Side-chain replacements in a minibinder against a Streptomyces protein

The starting design was a 63-residue minibinder, with a helix and three strands, modelled against a type VII secretion system-associated protein from Streptomyces, possibly a single domain of it. All structures and binding outcomes here were computed, and none was measured.

Target: MTVPSEVPGTTQSVDGLAVGQLTGFRGSDEIPVPPEAVLIAARTAPDHWFYLTDPSWRGANPAPSWAVLGRWRSDAAGEIVEWEENEAYRPSPEALGWPEPADALDTAIRRAATGSGPVEEVPRLLARTELVVLLGPEGEPAVTTAPDDSPAVAVFTMSPDLAGVELPDHETMSASDLLSRLPADAYQLLCLSPTAPVSMIVTVSDLREALGDEDARVPTRSR

Starting design: MTKEELKKIIEELKKRYPDFDPDDEKDPDFKMYGIEVEKPDGKKVFYYFKYHNGKLRYHEIEL

Predicted starting complex, target first:
């Protein structure tokens, strides 16, 4: 086991350390109660910063900027006297207390939307996941307006968390089947998480590309 | 959606979903609700609501 020069490069000290160049700390009117371990450490480390990290962070120090909630400051007497919130903090699903994701696609949506996973995973998983699509009066995919004001079709996966929701007419279909049923005008997909208050916009072009990639990876046979 | 439409929808949500309490800002659970509404012009829309930490968000889906 090797520790580089007793530098707590991942533990933040006053003025000297940035975890991923931590910026955006802001003073707060109230000081959250520090854990006992922080109070004890502060008694022996005056004029020092103590960092609070997201419960999902399991990596080595330093924690990335998104995983740091804030920091406490000890004074010359070893008393905690200040708290600064980290404006760059992005709460993990664990910190938010969200229920378990419904499947791999839901996991990817939640991670992309919270900045903890690649956005490219969403269309890849759309291409291999059965999608729930709400239906209009003639059985066509129902249309919504995405947050960027573009026309979209909402898609999601069925989950037990939706069991109590009174859904209108809907159908489960593959991404390929969905694209074959879209109106002549191009739409985007609004990918809704059934387990979290997040969504992702995916273009039809990105979905078609993902479908082409899946076809190239999987041997095609009459099945 | 207008404020008047939202108020009506909230009252309907309270009737249909016993666990819906828009005043419970301390409930940590994420919850979802759905309601189909007929607009004055005869068109039907589905509102998909997501509720968490006192905040209600929604998507409007034309049926």
């Amino acid at each position: 086991m090797t520790v580089p020069s007793e530098v707590p490069g991942t533990t933040q000290s006053v003025d000297g350390l940035a975890v991923g160049q931590l910026t955006g700390f802001r003073g707060s009117d109230e000081i959250p109660v520090p854990p006992e371990a922080v109070l004890i450490a502060a008694r022996t480390a005056p004029d020092h910063w103590f960092y609070l990290t997201d419960p999902s962070w399991r990596g080595a120090n330093p924690a990335p900027s998104w995983a740091v909630l804030g920091r406490w400051r000890s004074d010359a007497a070893g008393e905690i006297v200040e708290w600064e919130e980290n404006e760059a903090y992005r709460p993990s699903p664990e910190a938010l207390g969200w229920p378990e994701p419904a499947d791999a696609l839901d996991t990817a949506i939640r991670r992309a939307a919270t900045g903890s996973g690649p956005v490219e995973e969403v269309p890849r998983l759309l291409a291999r996941t059965e999608l729930v699509v709400l239906l209009g009066p003639e059985g066509e995919p129902a249309v919504t307006t995405a947050p960027d004001d573009s026309p979209a079709v909402a898609v999601f996966t069925m989950s037990p968390d939706l069991a109590g929701v009174e859904l209108p007419d809907h159908e489960t279909m593959s991404a390929s089947d969905l694209l074959s049923r879209l109106p002549a005008d191009a739409y985007q997909l609004l990918c809704l998480s059934p387990t979290a208050p997040v969504s992702m916009i995916v273009t039809v072009s990105d979905l078609r590309e993902a479908l082409g990639d899946e076809d190239a990876r999987v041997p095609t046979r009459s099945r | 959606m207008t404020k008047e439409e939202l108020k009506k929808i909230i009252e309907e949500l309270k009737k249909r979903y016993p666990d819906f309490d828009p005043d419970d800002e301390k409930d940590p659970d994420f919850k979802m609700y759905g309601i189909e509404v007929e607009k004055p012009d005869g068109k039907k829309v589905f509102y998909y609501f997501k509720y968490h930490n006192g905040k209600l968000r929604y998507h409007e889906i034309e049926l």

The binder laid its strands across a largely nonpolar surface. Its F46, Y48, H59 and I61 rested among target leucines, while F30, M32 and L63 met target prolines. Binder R16 formed a salt bridge with target E166, and Y17, K50 and E60 made hydrogen bonds to the target. Each round altered the best design so far, called the incumbent.

Round 1 made the replacement F46T in the second strand, which was predicted to destabilize the complex greatly. The phenylalanine had lain against target L134, L167 and P168, whereas the threonine variant found no reliable pose. A short, polar side chain probably could not cover this patch.

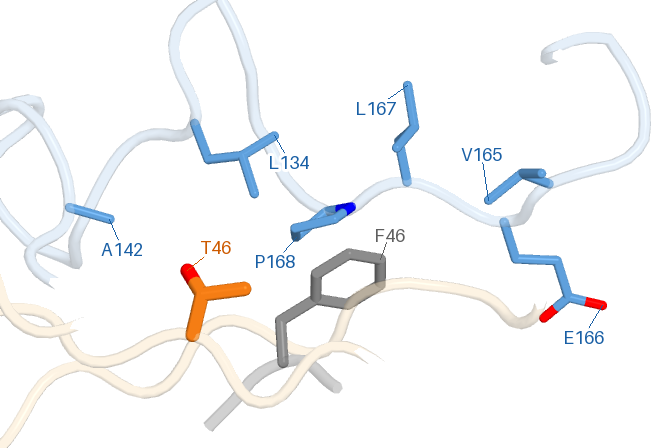
F46T laid onto the earlier pose near target L134, L167 and P168, with the old side chain gray, the new one orange and target residues blue. The close-ups each come from a single predicted structure, whose polar contacts are dashed; the text follows the consensus of the predictions, so the two can differ.

Round 2 tried G34W in the first strand and was predicted to destabilize the complex. Glycine had only grazed target V165 and E166, while tryptophan reached F156, L162, V165 and L167. However, binder R16 and Y17 lost their bonds to target E166, suggesting that the bulky ring cost more than it gained.

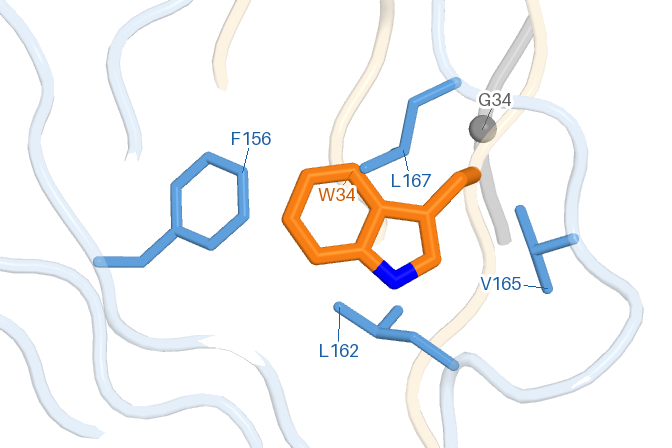
G34W with target F156, L162, V165 and L167.

In round 3, L63I at the binder's C-terminus was predicted to stabilize the complex, and the variant became the incumbent. Both side chains rested on target P168, so the contacts did not explain the gain. Isoleucine branches closer to the backbone, which may suit this spot.

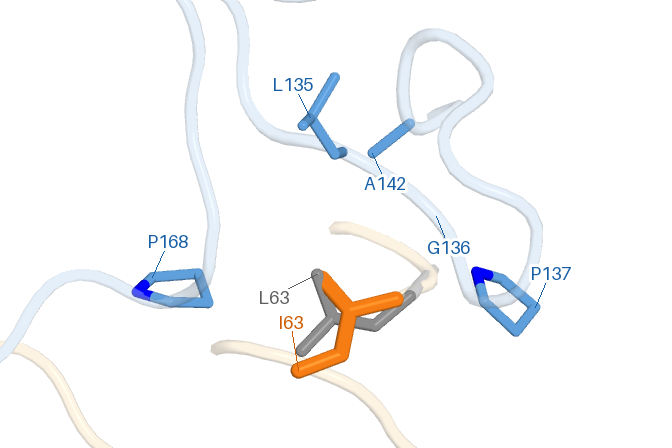
L63I with target P137, A142 and P168.

Round 4 introduced T2I near the N-terminus, leaving predicted stability essentially unchanged. Neither residue had a lasting contact with the target. Binder H52 gained packing and a hydrogen bond at target L96, without evident benefit, and the replacement was not kept.

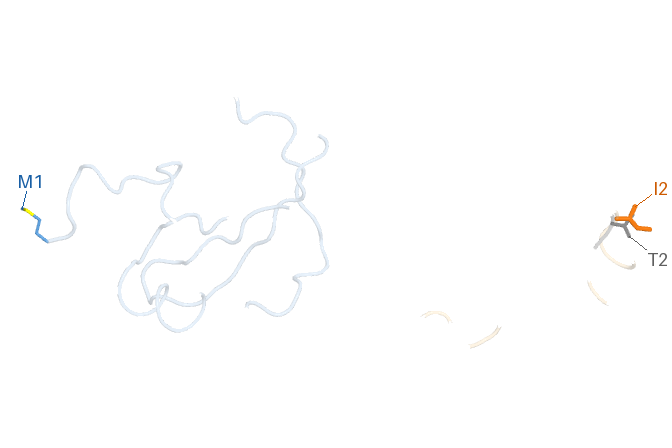
T2I with target M1.

R57H, in the third strand, was tested in round 5 and made no clear difference to predicted stability. Histidine settled against target P197, which arginine had only brushed, but binder H59 lost contact with target L190. The two effects may have cancelled, and the incumbent stayed.

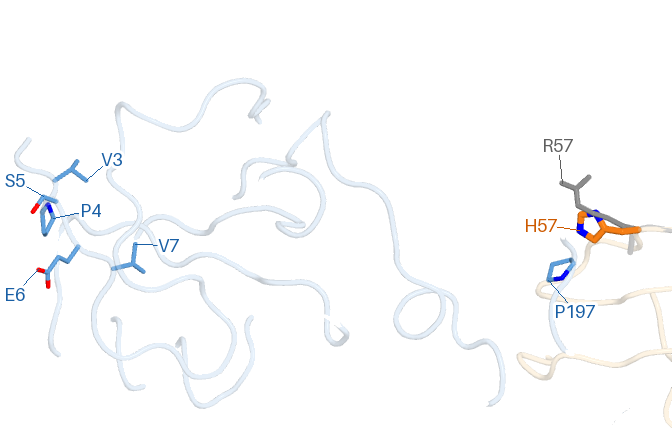
R57H with target P197 and V3 to V7.

Round 6 combined L6V in the helix with I63Y, a pair predicted to destabilize the complex severely. L6 had made no regular target contact, I63 had rested on target P168, and the variant had no dependable pose. Tyrosine may have been too large, or valine may have loosened the binder's fold, but the two were not tested separately.

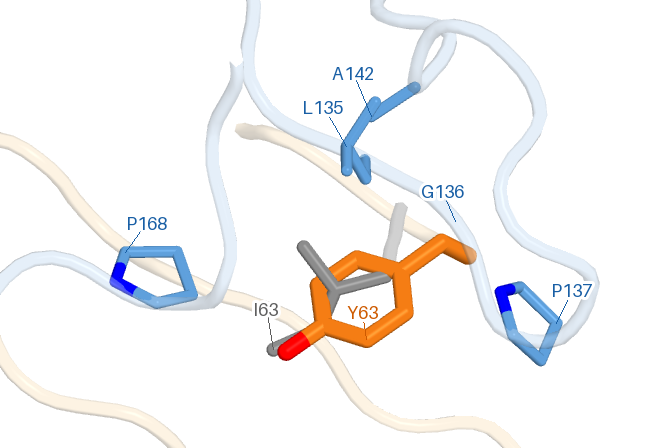
I63Y laid onto the earlier pose near target P137, A142 and P168.

Round 7 placed K3Y in the helix and was predicted to destabilize the complex greatly. The binder adopted a different pose, although neither lysine nor tyrosine held any steady contact with the target. Direct contacts offered no explanation.

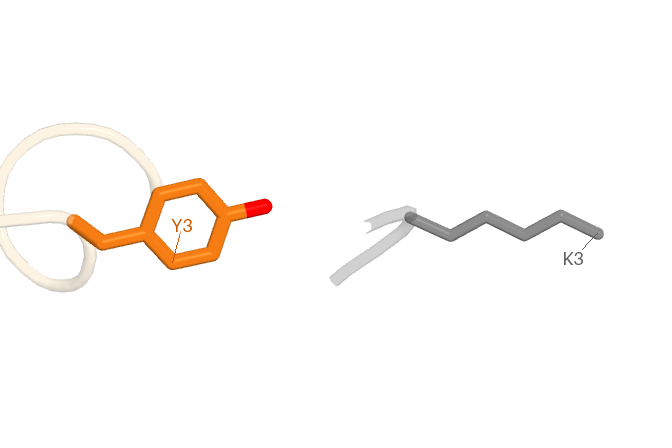
K3Y with the old binder laid onto the new pose, and no target residue near enough to draw.

With I63V in round 8, predicted stability stayed about level. Valine preserved the contact with target P168. Like isoleucine it is beta-branched, so that shape may matter more here than length. The incumbent retained I63.

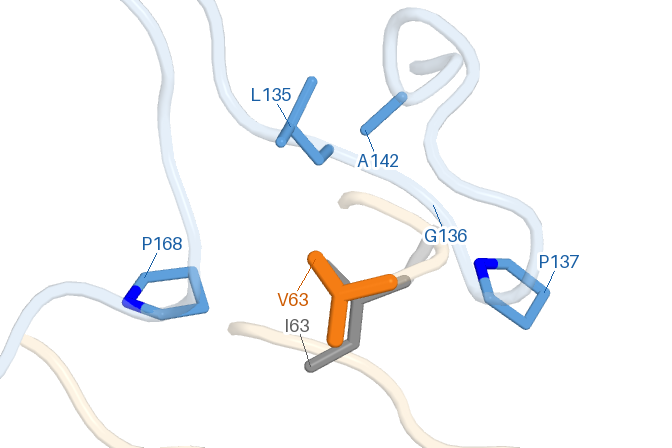
I63V with target P137, A142 and P168.

Round 9 paired Y48I in the second strand with R57H, and together they were predicted to destabilize the complex. Tyrosine had covered target L162 and L192, but isoleucine scarcely reached L162. H57 met target W98 and P197, and the pose shifted, giving binder H52 and E62 new contacts while M32, H59 and I61 lost some. Since R57H alone had been neutral, losing the ring at 48 was the likelier cause.

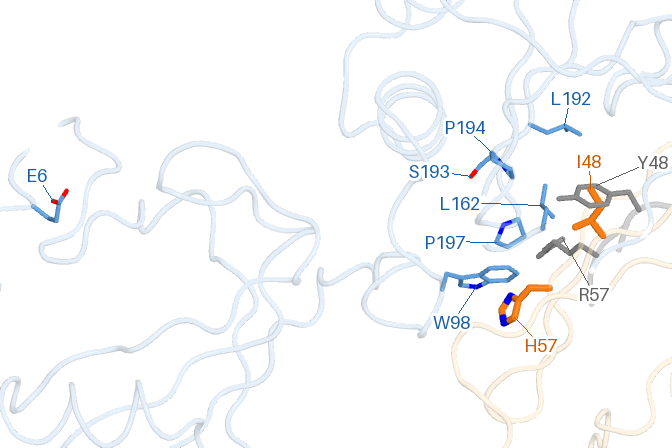
Y48I and R57H with target W98, L162, L192 and P197.

Round 10 tried Y48F, which was predicted to stabilize the complex and gave a new incumbent. Phenylalanine kept the contacts with target L162 and L192 and added F156. This nonpolar site probably favored a ring without a hydroxyl, which is costly to bury unpaired.

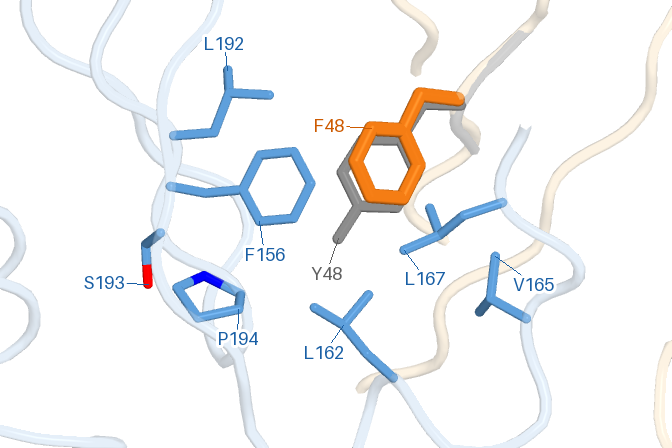
Y48F with target F156, L162 and L192.

In round 11, the loop replacement Y17W was predicted to destabilize the complex sharply. In the incumbent, tyrosine lay lightly against target G164, V165 and E166, while tryptophan grazed only G164. The larger ring may have fitted poorly, though so small a change in contacts hardly explained the size of the loss.

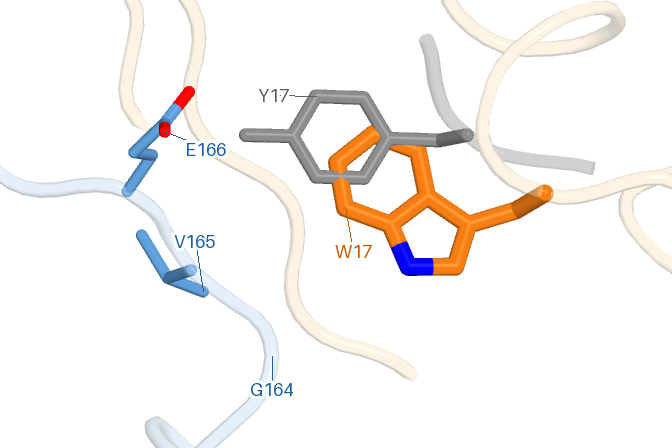
Y17W with target G164, V165 and E166.

F30Y, in another loop, followed in round 12 and was predicted to destabilize the complex. Both rings lay against target P99, T195, A196 and P197. Tyrosine even added a hydrogen bond to the backbone of target A196, and binder E36 gained contact with target P168. The contacts left the loss unexplained, although the bond may not have repaid the cost of stripping water from the hydroxyl.

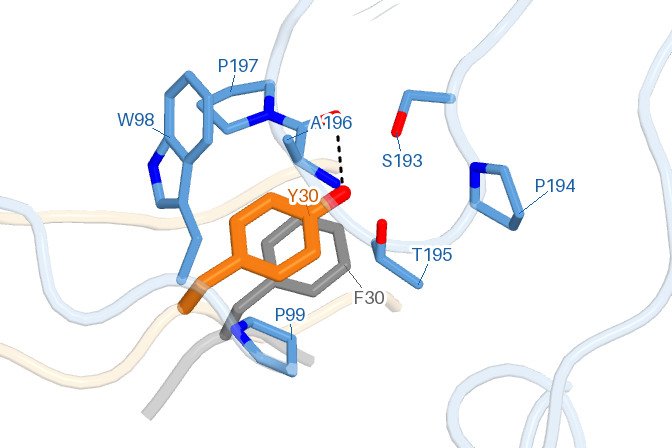
F30Y with target P99, T195, A196 and P197.

Round 13 tested F46M, for which a large destabilization of the complex was predicted. The ring's packing against target L134, L167 and P168 gave way to an uncertain pose. Methionine is nonpolar but flexible, so this result and F46T together suggested a need for a flat, rigid ring.

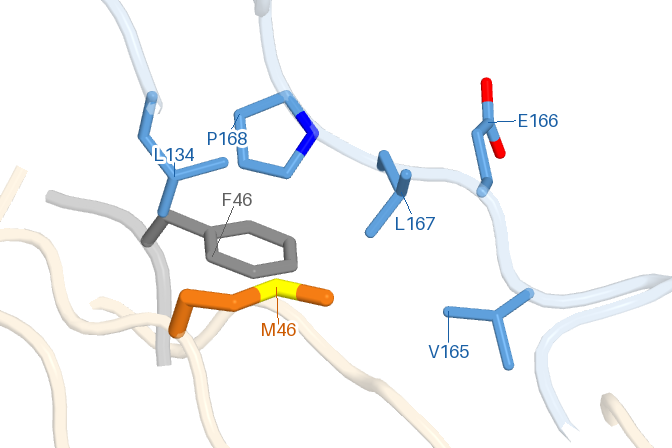
F46M with target L134, L167 and P168.

Round 14 joined M32F and Y33E in the first strand, and the pair was predicted to destabilize the complex. Position 32 kept target P194 but exchanged L162 for D161 and V165, while position 33 remained at the margin. Binder K50 and I61 gained contacts, but R16 lost its salt bridge and F48 left target L162 and L192. Those losses plausibly dominated, though neither replacement could be singled out.

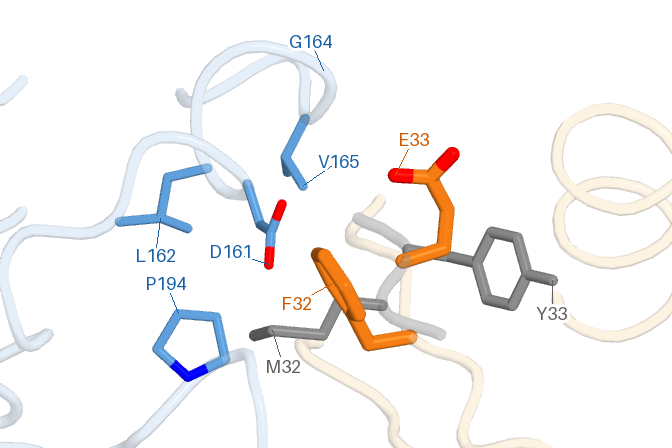
M32F and Y33E with target D161, L162, V165 and P194.

In round 15, Y17G was predicted to destabilize the complex. Glycine gave up the light contacts with target G164 to E166, and the salt bridge from neighboring binder R16 disappeared, although R57 gained contact with target P197. Tyrosine may hold this corner in shape in a way that neither glycine nor tryptophan could.

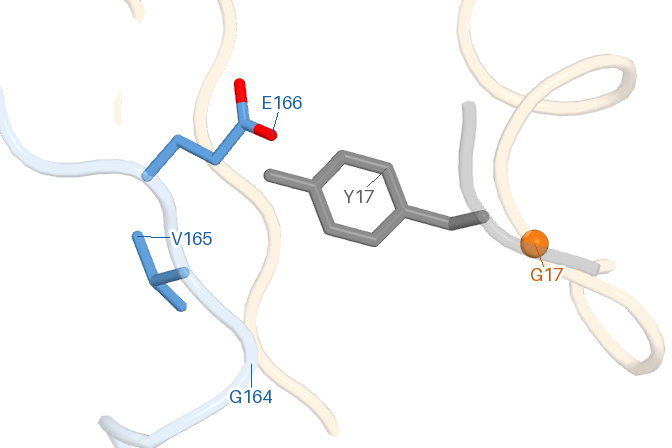
Y17G with target G164, V165 and E166.

Round 16 combined R16I in the helix with F30N and was predicted to destabilize the complex greatly. Isoleucine could not form the salt bridge to target E166, and asparagine kept target P99 but lost T195 to P197. The pose shifted, and binder K50 lost its hydrogen bonds to the target backbone while H52, R57 and H59 found new contacts. Either replacement, or both, could have been responsible.

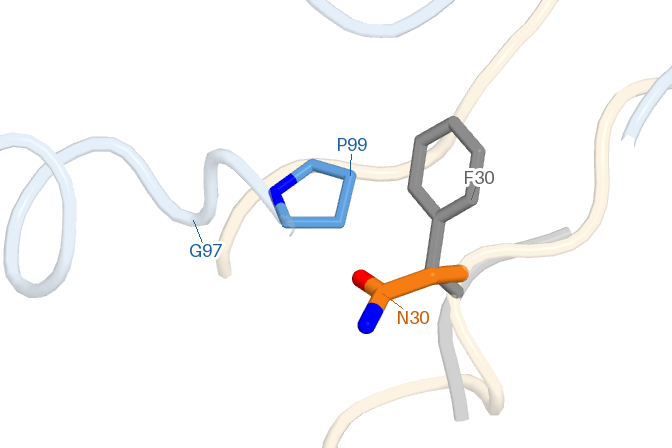
F30N near target G97 and P99, with the old binder laid onto the new pose.

Round 17 brought together D29N, in a loop, and F46Y. The pair was predicted to stabilize the complex and was carried forward. Tyrosine preserved the packing on target L134, L167 and P168, and both touched E166 and hydrogen-bonded to its backbone. Asparagine grazed target G97, where aspartate had made no lasting contact. Elsewhere, binder I61 gained target T144, F48 lost target F156, and binder E36 came near the like-charged target E166. The new hydrogen bond was a plausible source of the gain, but D29N may have contributed.

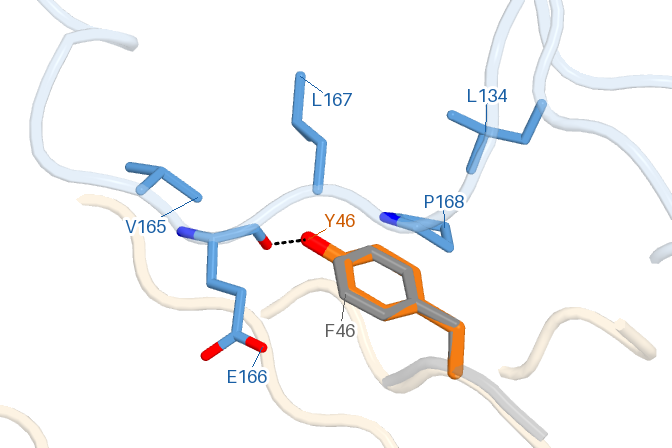
F46Y with target L134, E166, L167 and P168.

In round 18, K50Y in the second strand was predicted to destabilize the complex severely. Lysine had donated hydrogen bonds to the backbone of target S193, A196 and V198, whereas tyrosine merely leaned on P197. The pose shifted, parting binder M32 from target D161 and binder F48 from target L162. A ring apparently could not stand in for an ammonium group among backbone carbonyls.

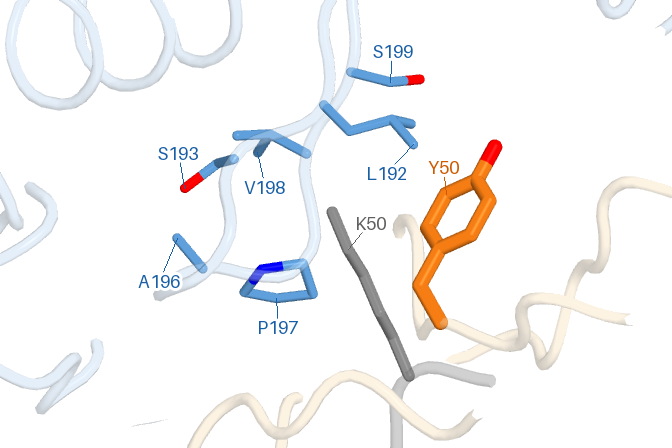
K50Y with target S193, A196, P197 and V198.

The best design was the incumbent from round 17, carrying D29N, F46Y, Y48F and L63I. It was predicted to form a far more stable complex than the starting design, with a confidently modelled interface.

Final design: MTKEELKKIIEELKKRYPDFDPDDEKDPNFKMYGIEVEKPDGKKVYYFFKYHNGKLRYHEIEI

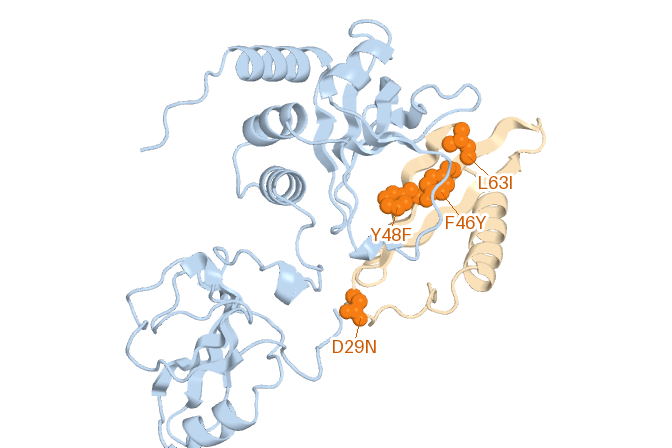
The final complex, with the target pale blue, the binder pale orange and the side chains that differ from the start as orange spheres.

Against this target, the predictions favored an aromatic ring at binder position 46 over target L134, L167 and P168, with tyrosine also able to bond to the E166 backbone. They favored phenylalanine at 48 against target L162 and L192, phenylalanine at 30 against target P99 and T195 to P197, and isoleucine or valine at 63 on target P168. The preferred polar anchors were lysine at 50, facing the backbone of the target's S193 to V198 loop, and probably arginine at 16, paired with target E166 beside tyrosine at 17. Binder M32, H59 and I61 supplied further packing, and E60 and E62 bonded through their backbones to the target strand at T144 and V143, though none was varied alone. The predictions argued against nonaromatic residues at 46 and probably 48, hydroxyls on the rings at 30 and 48, tryptophan at 17 or 34, glycine at 17, and tyrosine at 3 or 50. Added contacts did not improve predicted stability when established ones were lost in exchange.